The target is an acylphosphatase from Bacteroidota, a small enzyme that hydrolyzes acyl phosphates.

Its sequence: MNSLTRAGITVSGRVQGVGFRMWVKHQARSLDLSGFVRNCPDGSVYVEAEGGKEHVMQLISLCSTGPERSQVVDISYSFMPPTGTPEFIIR

The starting nanobody: EVQLQASGGGLVQAGGSLRLSCAASRSIASLRVLGWYRQAPGKQRELVASISPGGVTIYPDSVKGRFAISRDNAENTVYLQMNSLKPEDTAVYYCNTFDRRVRGFWGQGTQVTVSS

The predicted pose of the binder on its target:
């Protein structure tokens, strides 16, 4: 409906090479969110998620924990205009 | 499964403070994500704070800087310190977990009413 929210999320710590991107995709899809997740050259993981505001906030909270093999040290996020993207993918 | 019961609500004037407690029926040391939520009449339930096992916290902008979540694994309790309360903070407050390995129950919650 009219209440789409989109957030950009940066997750820092031991977050690459631990299954983080696949884990995020599964969480996002279970929350009916679209967007993407990718590794960054600086070792962080970047996520954009779009959908209902409560589900976006829930994904951000989940990313603060990460999968069991990860160790999240810090997380930041900011909101941005939605794009209407239909799927959640790994980039 | 875990029972999570929020308490500590009440009536407070705008600008005041309250501290909510959430007692768990089992150890919270292994639970990954613990959160505080609220629901005002006619509105959807919304997250107001969450905390990871490593102590990383998340707050929506509506409460950031005013609310602080903490966890005390030894006391098996999660807290929500609410400062600078506003009438729009009036709601029933709940605690729960997102840890899919454990089913959490919403329970009755605790009413917070902020008068002007």
């Amino acid at each position: 409906m009219n209440s789409l929210t989109r957030a950009g999320i940066t997750v820092s710590g031991r977050v690459q090479g631990v299954g983080f991107r696949m884990w995020v995709k599964h969480q996002a899809r279970s929350l009916d969110l679209s967007g993407f997740v990718r590794n960054c050259p600086d070792g962080s993981v970047y996520v954009e998620a779009e959908g209902g505001k409560e589900h976006v906030m829930q994904l951000i909270s989940l990313c603060s924990t990460g999968p069991e093999r990860s160790q999240v040290v810090d997380i930041s996020y900011s909101f941005m205009p939605p794009t209407g993207t239909p799927e959640f993918i790994i980039r | 499964e875990v029972q999570l019961q929020a308490s500590g609500g009440g009536l407070v004037q705008a600008g005041g403070s309250l501290r909510l407690s959430c007692a768990a029926s089992r150890s919270i040391a292994s639970l990954r994500v613990l959160g505080w939520y609220r629901q005002a009449p006619g509105k959807q339930r919304e997250l107001v704070a969450s905390i990871s096992p490593g102590g990383v916290t998340i707050y929506p902008d509506s409460v950031k800087g005013r609310f602080a979540i903490s966890r005390d694994n030894a006391e098996n309790t999660v807290y929500l310190q609410m400062n600078s309360l506003k009438p729009e903070d009036t709601a029933v407050y709940y605690c729960n977990t997102f840890d899919r390995r454990v089913r959490g129950f919403w329970g009755q919650g605790t009413q917070v009413t902020v008068s002007s």

The site centers on the target helix carrying Glu54 through Thr65, flanked by helical Trp23 and Gln27 and by strand residues Val72, Val73, Ile75 and Tyr77. Numbering runs sequentially along each chain, without an antibody scheme. All structures and binding effects here are computed; none is measured. Each step makes substitutions in the reference, the best nanobody so far, and is judged against it.

What's the likely effect of Y59W, in CDR2, where the tyrosine's backbone hydrogen-bonds to target Tyr77?

Result: Likely a gain in binding, and this becomes the reference. Trp59 only grazes Tyr77, and binder Leu47 loses its backbone hydrogen bond to target Glu54. However, binder Arg45 now forms a salt bridge with that glutamate, while binder Tyr37 and Ser52 meet target Gln58 and Ser64, respectively. The benefit may be indirect.

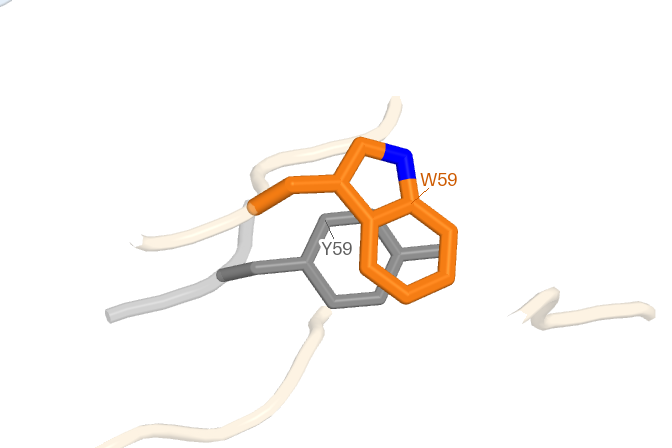
Y59W, old side chain gray and new orange, with no target residue (blue in other close-ups) near enough to draw. The close-ups each come from a single predicted structure, whose polar contacts are dashed; the text follows the consensus of the predictions, so the two can differ.

Is S52T likely to hurt the interaction, given that this CDR2 serine rests against target Ser64 and Thr65?

Result: Yes, it likely hurts badly. No reliable binding arrangement emerges, perhaps because the added methyl group lacks room.

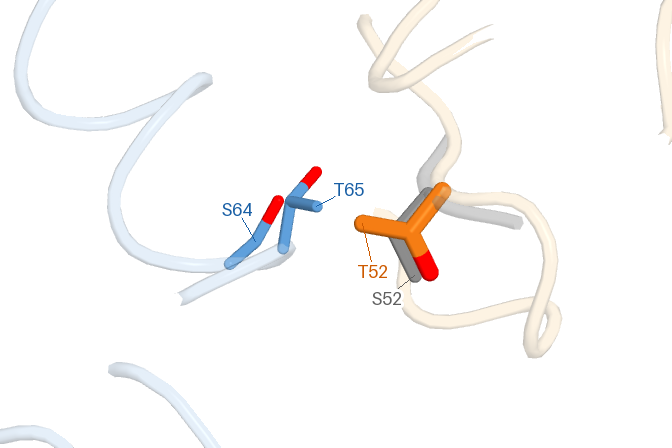
S52T beside target Ser64 and Thr65.

If we make I58R, replacing a CDR2 isoleucine lying against target Ile60, Ser61 and Ile75, do we lose affinity?

Result: Yes, predicted affinity falls sharply, and the nanobody cannot be placed with confidence. A charged group probably suits this largely hydrophobic patch poorly.

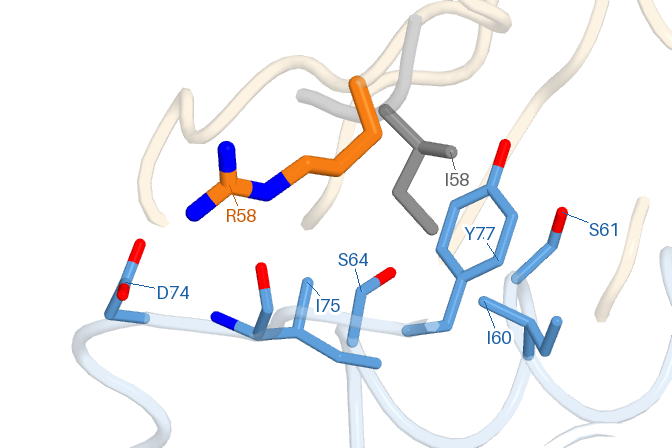
I58R overlaid on the earlier pose, near target Ile60, Ser61 and Ile75.

What should we expect from V33Q, in CDR1, where valine touches target Ser61 and Leu62?

Result: Likely a loss in binding. Gln33 hydrogen-bonds to target Ser61, Ser64 and Thr65 but leaves Leu62, and binder Ser52 loses Ser64. The new bonds may not repay the lost packing and the cost of shedding water.

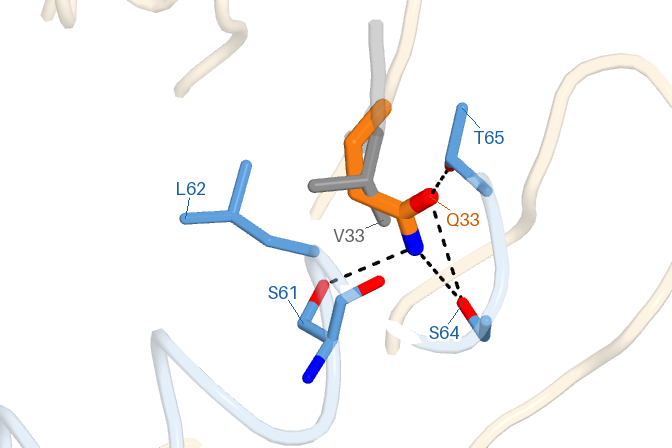
V33Q with target Ser61, Leu62, Ser64 and Thr65.

Would S52I harm the interaction, putting a hydrophobic branch where serine meets target Ser64 and Thr65?

Result: Yes, the prediction is much worse, with no dependable complex. Crowding against the helix is a plausible cause.

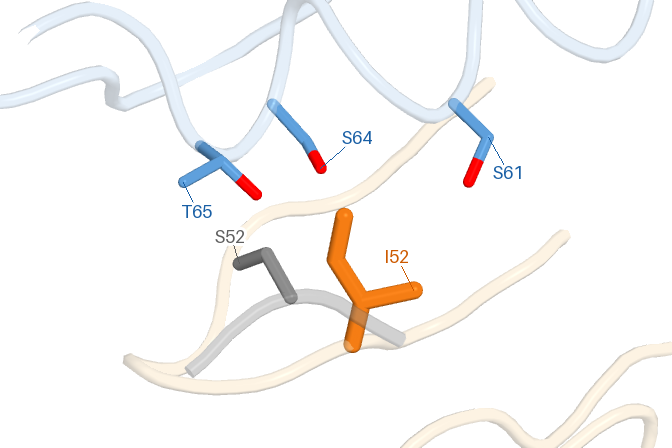
S52I near target Ser61, Ser64 and Thr65.

Do we lose affinity with R32P, when this CDR1 arginine only brushes target Thr65, Gly66 and Pro67?

Result: Yes, computed affinity drops steeply, and the binding geometry becomes uncertain. Proline restricts the backbone and removes its amide hydrogen, which may distort the loop.

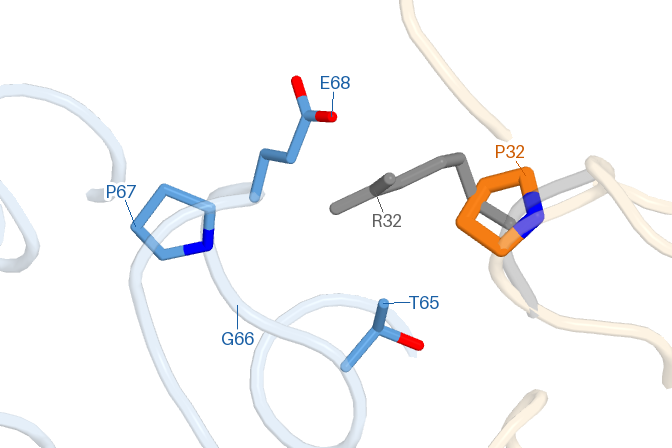
R32P with target Thr65, Gly66, Pro67 and Glu68.

What's the likely effect of S52H+V56L, in CDR2, where serine contacts target Ser64 and Thr65, and valine contacts Ser64 and Val72?

Result: Likely a large loss, without a trustworthy complex. Both side chains grow and may overfill the space, but their effects cannot be separated.

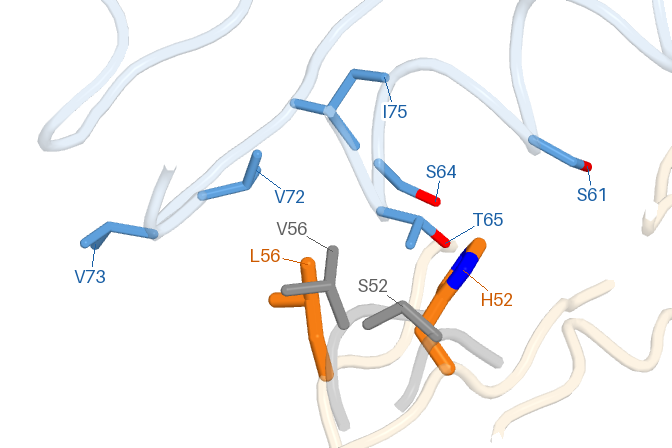
S52H+V56L near target Ser64, Thr65, Val72 and Val73.

Is I58G likely to hurt, removing the side chain that meets target Ile60, Ser61 and Ile75?

Result: Yes, it likely hurts greatly, and no convincing fit is found. Glycine presumably leaves the patch uncovered and loosens the backbone.

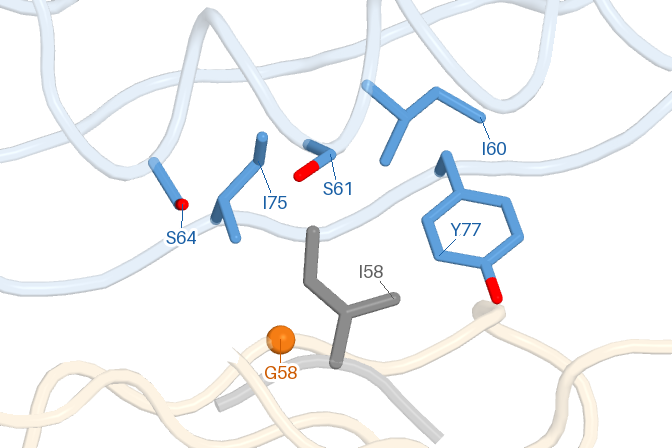
I58G facing target Ile60, Ser61 and Ile75.

If we make I58K, at that same contact with target Ile60, Ser61 and Ile75, does affinity suffer?

Result: Yes, modelled affinity falls far, and placement is again unreliable. Lysine has a long carbon chain, but apparently cannot stand in for a branched, uncharged one.

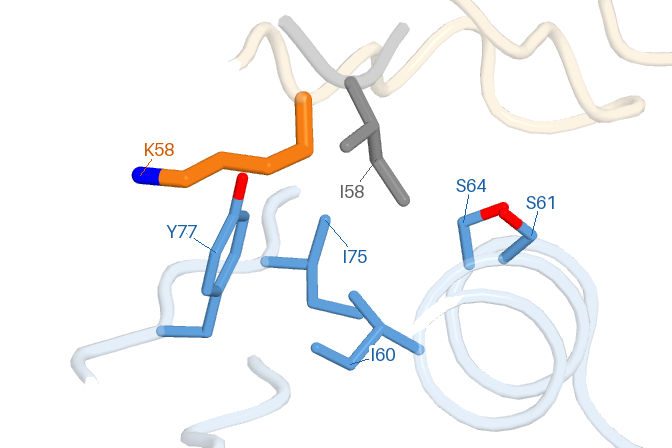
I58K overlaid on the earlier pose, near target Ile60, Ser61 and Ile75.

What follows from L34V, at a CDR1 position with no lasting target contact?

Result: Likely a gain in binding, so the reference now carries Y59W+L34V. Val34 makes no steady contact either, and the contacts do not explain the improvement.

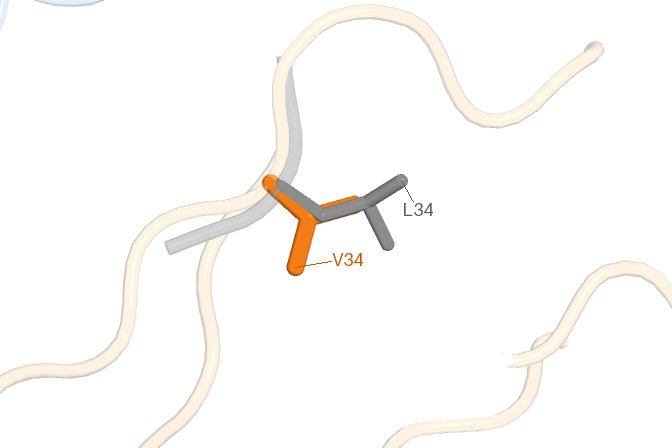
L34V, with no target residue close enough to show.

On this new reference, is S52T likely to hurt, with serine still against target Ser64 and Thr65?

Result: Yes, a large loss is predicted again, with no well-defined complex. The space there seems no more forgiving.

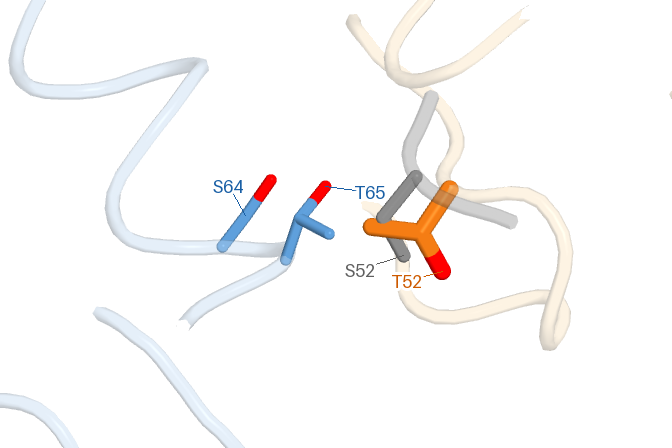
S52T next to target Ser64 and Thr65.

Do we lose affinity with I58N+V102H, where isoleucine contacts target Ile60, Ser61, Ser64 and Ile75, and the CDR3 valine contacts target Gln27?

Result: Yes, predicted affinity falls heavily, and no arrangement is credible. Polar asparagine would fit the earlier losses at binder position 58, though histidine may contribute.

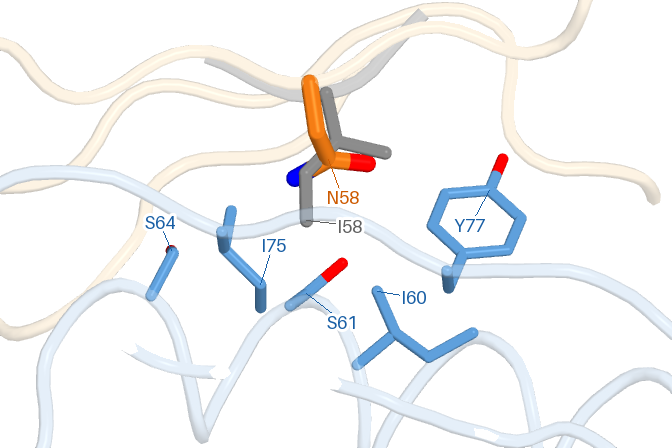
I58N among target Ile60, Ser61, Ser64 and Ile75.

What's the likely effect of V33L, lengthening the side chain that touches target Ser61 and Leu62?

Result: Likely a loss in binding. Leu33 keeps both contacts, and binder Leu47 and Trp59 gain backbone hydrogen bonds. But the salt bridges from binder Arg45 and Arg100 to target Glu54 and Glu68 disappear, binder Val102 leaves target Gln27, and binder Glu46 approaches the like-charged Glu54. Extra length may shift the whole nanobody.

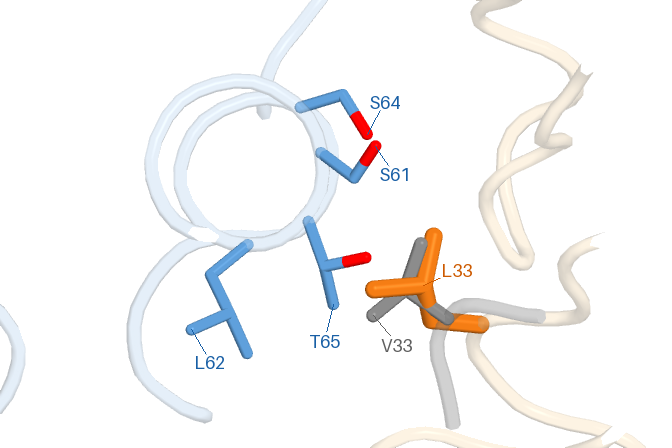
V33L beside target Ser61, Leu62, Ser64 and Thr65.

Would P53V weaken the interaction, given that this CDR2 proline sits against target Thr65?

Result: Yes, likely by a wide margin. Val53 hardly reaches Thr65. Binder Arg32 and Val33 gain contacts with that threonine, and Arg32 with target Glu68, but binder Val33, Phe98 and Val102 lose target Leu62, Gln58 and Gln27, respectively. Proline's ring may hold a loop shape that seats the wider interface.

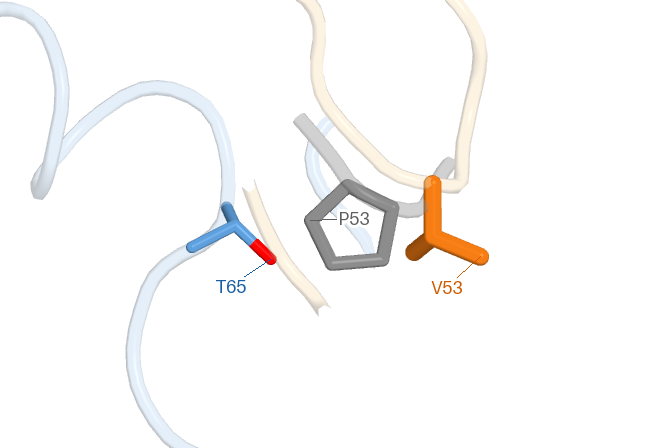
P53V beside target Thr65.

If we make R32L, where the arginine now leans on target Thr65, do we lose affinity?

Result: No, we are predicted to gain it, and R32L joins the reference. Leu32 contacts target Leu62 as well as Thr65, suggesting that a compact hydrophobic side chain suits this part of the helix.

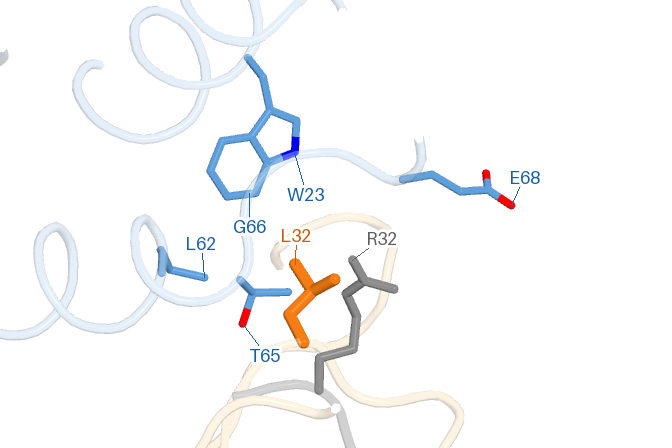
R32L with target Trp23, Leu62, Thr65, Gly66 and Glu68.

What should we expect from S52D+I58V, where serine meets target Ser64 and Thr65, and isoleucine meets Ile60, Ser61, Ser64 and Ile75?

Result: Likely a large loss, with no secure placement. Aspartate may bring charge into a tight space, and valine may underfill the hydrophobic patch; neither is tested alone.

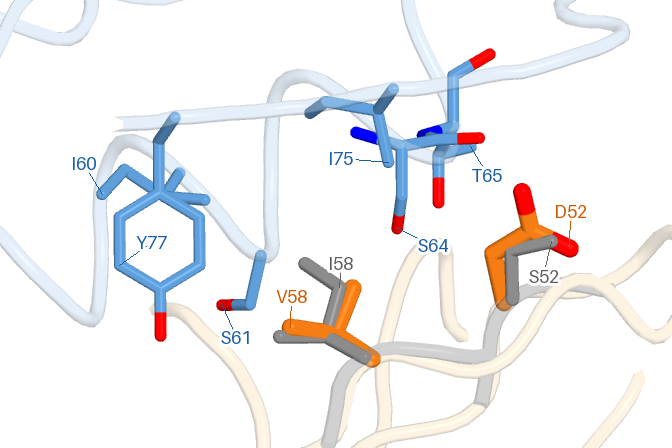
S52D+I58V overlaid on the earlier pose, near target Ile60, Ser64, Thr65 and Ile75.

With binder Leu32 in place, is S52T likely to hurt at serine's contact with target Ser64 and Thr65?

Result: Yes, it likely hurts, though less severely than before. Thr52 keeps both contacts, but binder Val33, Pro53 and Val56 lose target Leu62, Thr65 and Ser64, respectively. The methyl group seems to fit at its neighbors' expense.

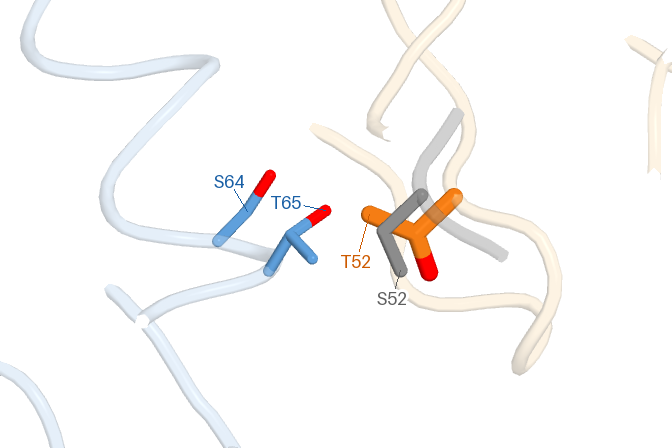
S52T against target Ser64 and Thr65.

If we make W59Y+G104L, restoring the CDR2 tyrosine and enlarging a CDR3 glycine where neither current residue steadily contacts the target, do we lose affinity?

Result: No, predicted affinity rises, and both substitutions are kept. Tyr59 lightly touches target Tyr77, and Leu104 skims target Gln58. Binder Tyr37 and Asn96 lose their contacts with Gln58, and binder Ile58 loses target Ser64. These changes do not explain the gain, and neither substitution can take sole credit.

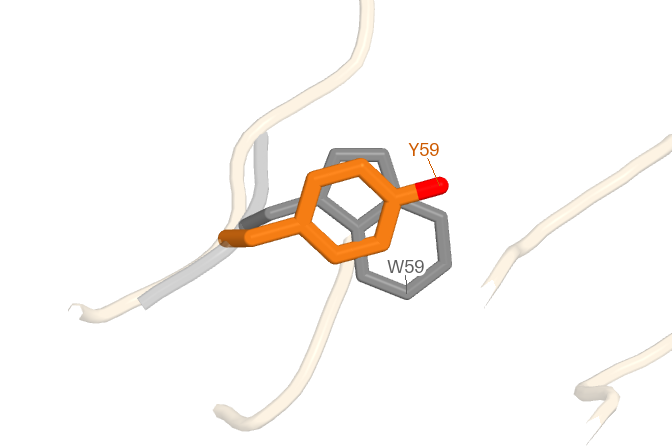
W59Y, with no target residue near enough to appear.

The best design overall is this one, R32L+L34V+G104L relative to the start. It is predicted to bind far better than the starting nanobody, through a confidently modelled interface.

Its sequence: EVQLQASGGGLVQAGGSLRLSCAASRSIASLLVVGWYRQAPGKQRELVASISPGGVTIYPDSVKGRFAISRDNAENTVYLQMNSLKPEDTAVYYCNTFDRRVRLFWGQGTQVTVSS

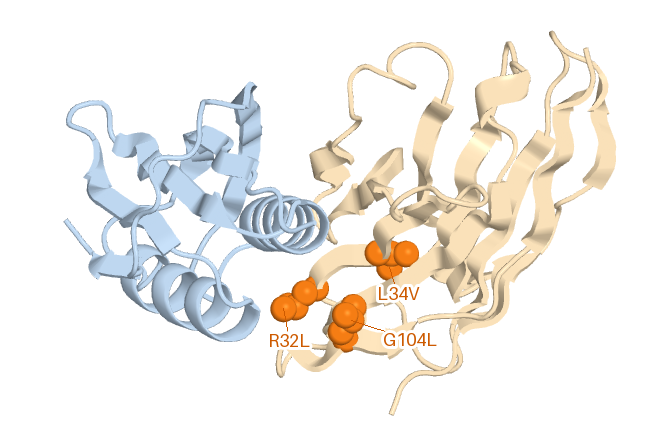
The final complex, target pale blue and binder pale orange, with the side chains of R32L+L34V+G104L as orange spheres.

What, then, does this target want? The predictions favor closely fitted, mostly nonpolar side chains. In CDR2, that means Ile58 against target Ile60, Ser61 and Ile75, little Ser52 against target Ser64 and Thr65, and rigid Pro53 on that same threonine, with Val56 reaching target Val72 and Val73. In CDR1, they favor Leu32 at target Thr65, short Val33 at target Ser61, and Val34 away from direct contact.

Around this core, binder Phe98 and Val102 cover target Gln58, Leu62 and Gln27, while framework Leu47 meets target Met57 and framework Arg45 pairs with target Glu54. Binder Leu104 has support only together with Tyr59.

In the binder, the predictions argue against extra bulk at 52 or 33, charge or a missing side chain at 58, proline at 32, and trading proline for valine at 53. They also caution against judging a design by its new hydrogen bonds, which can accompany a worse overall fit.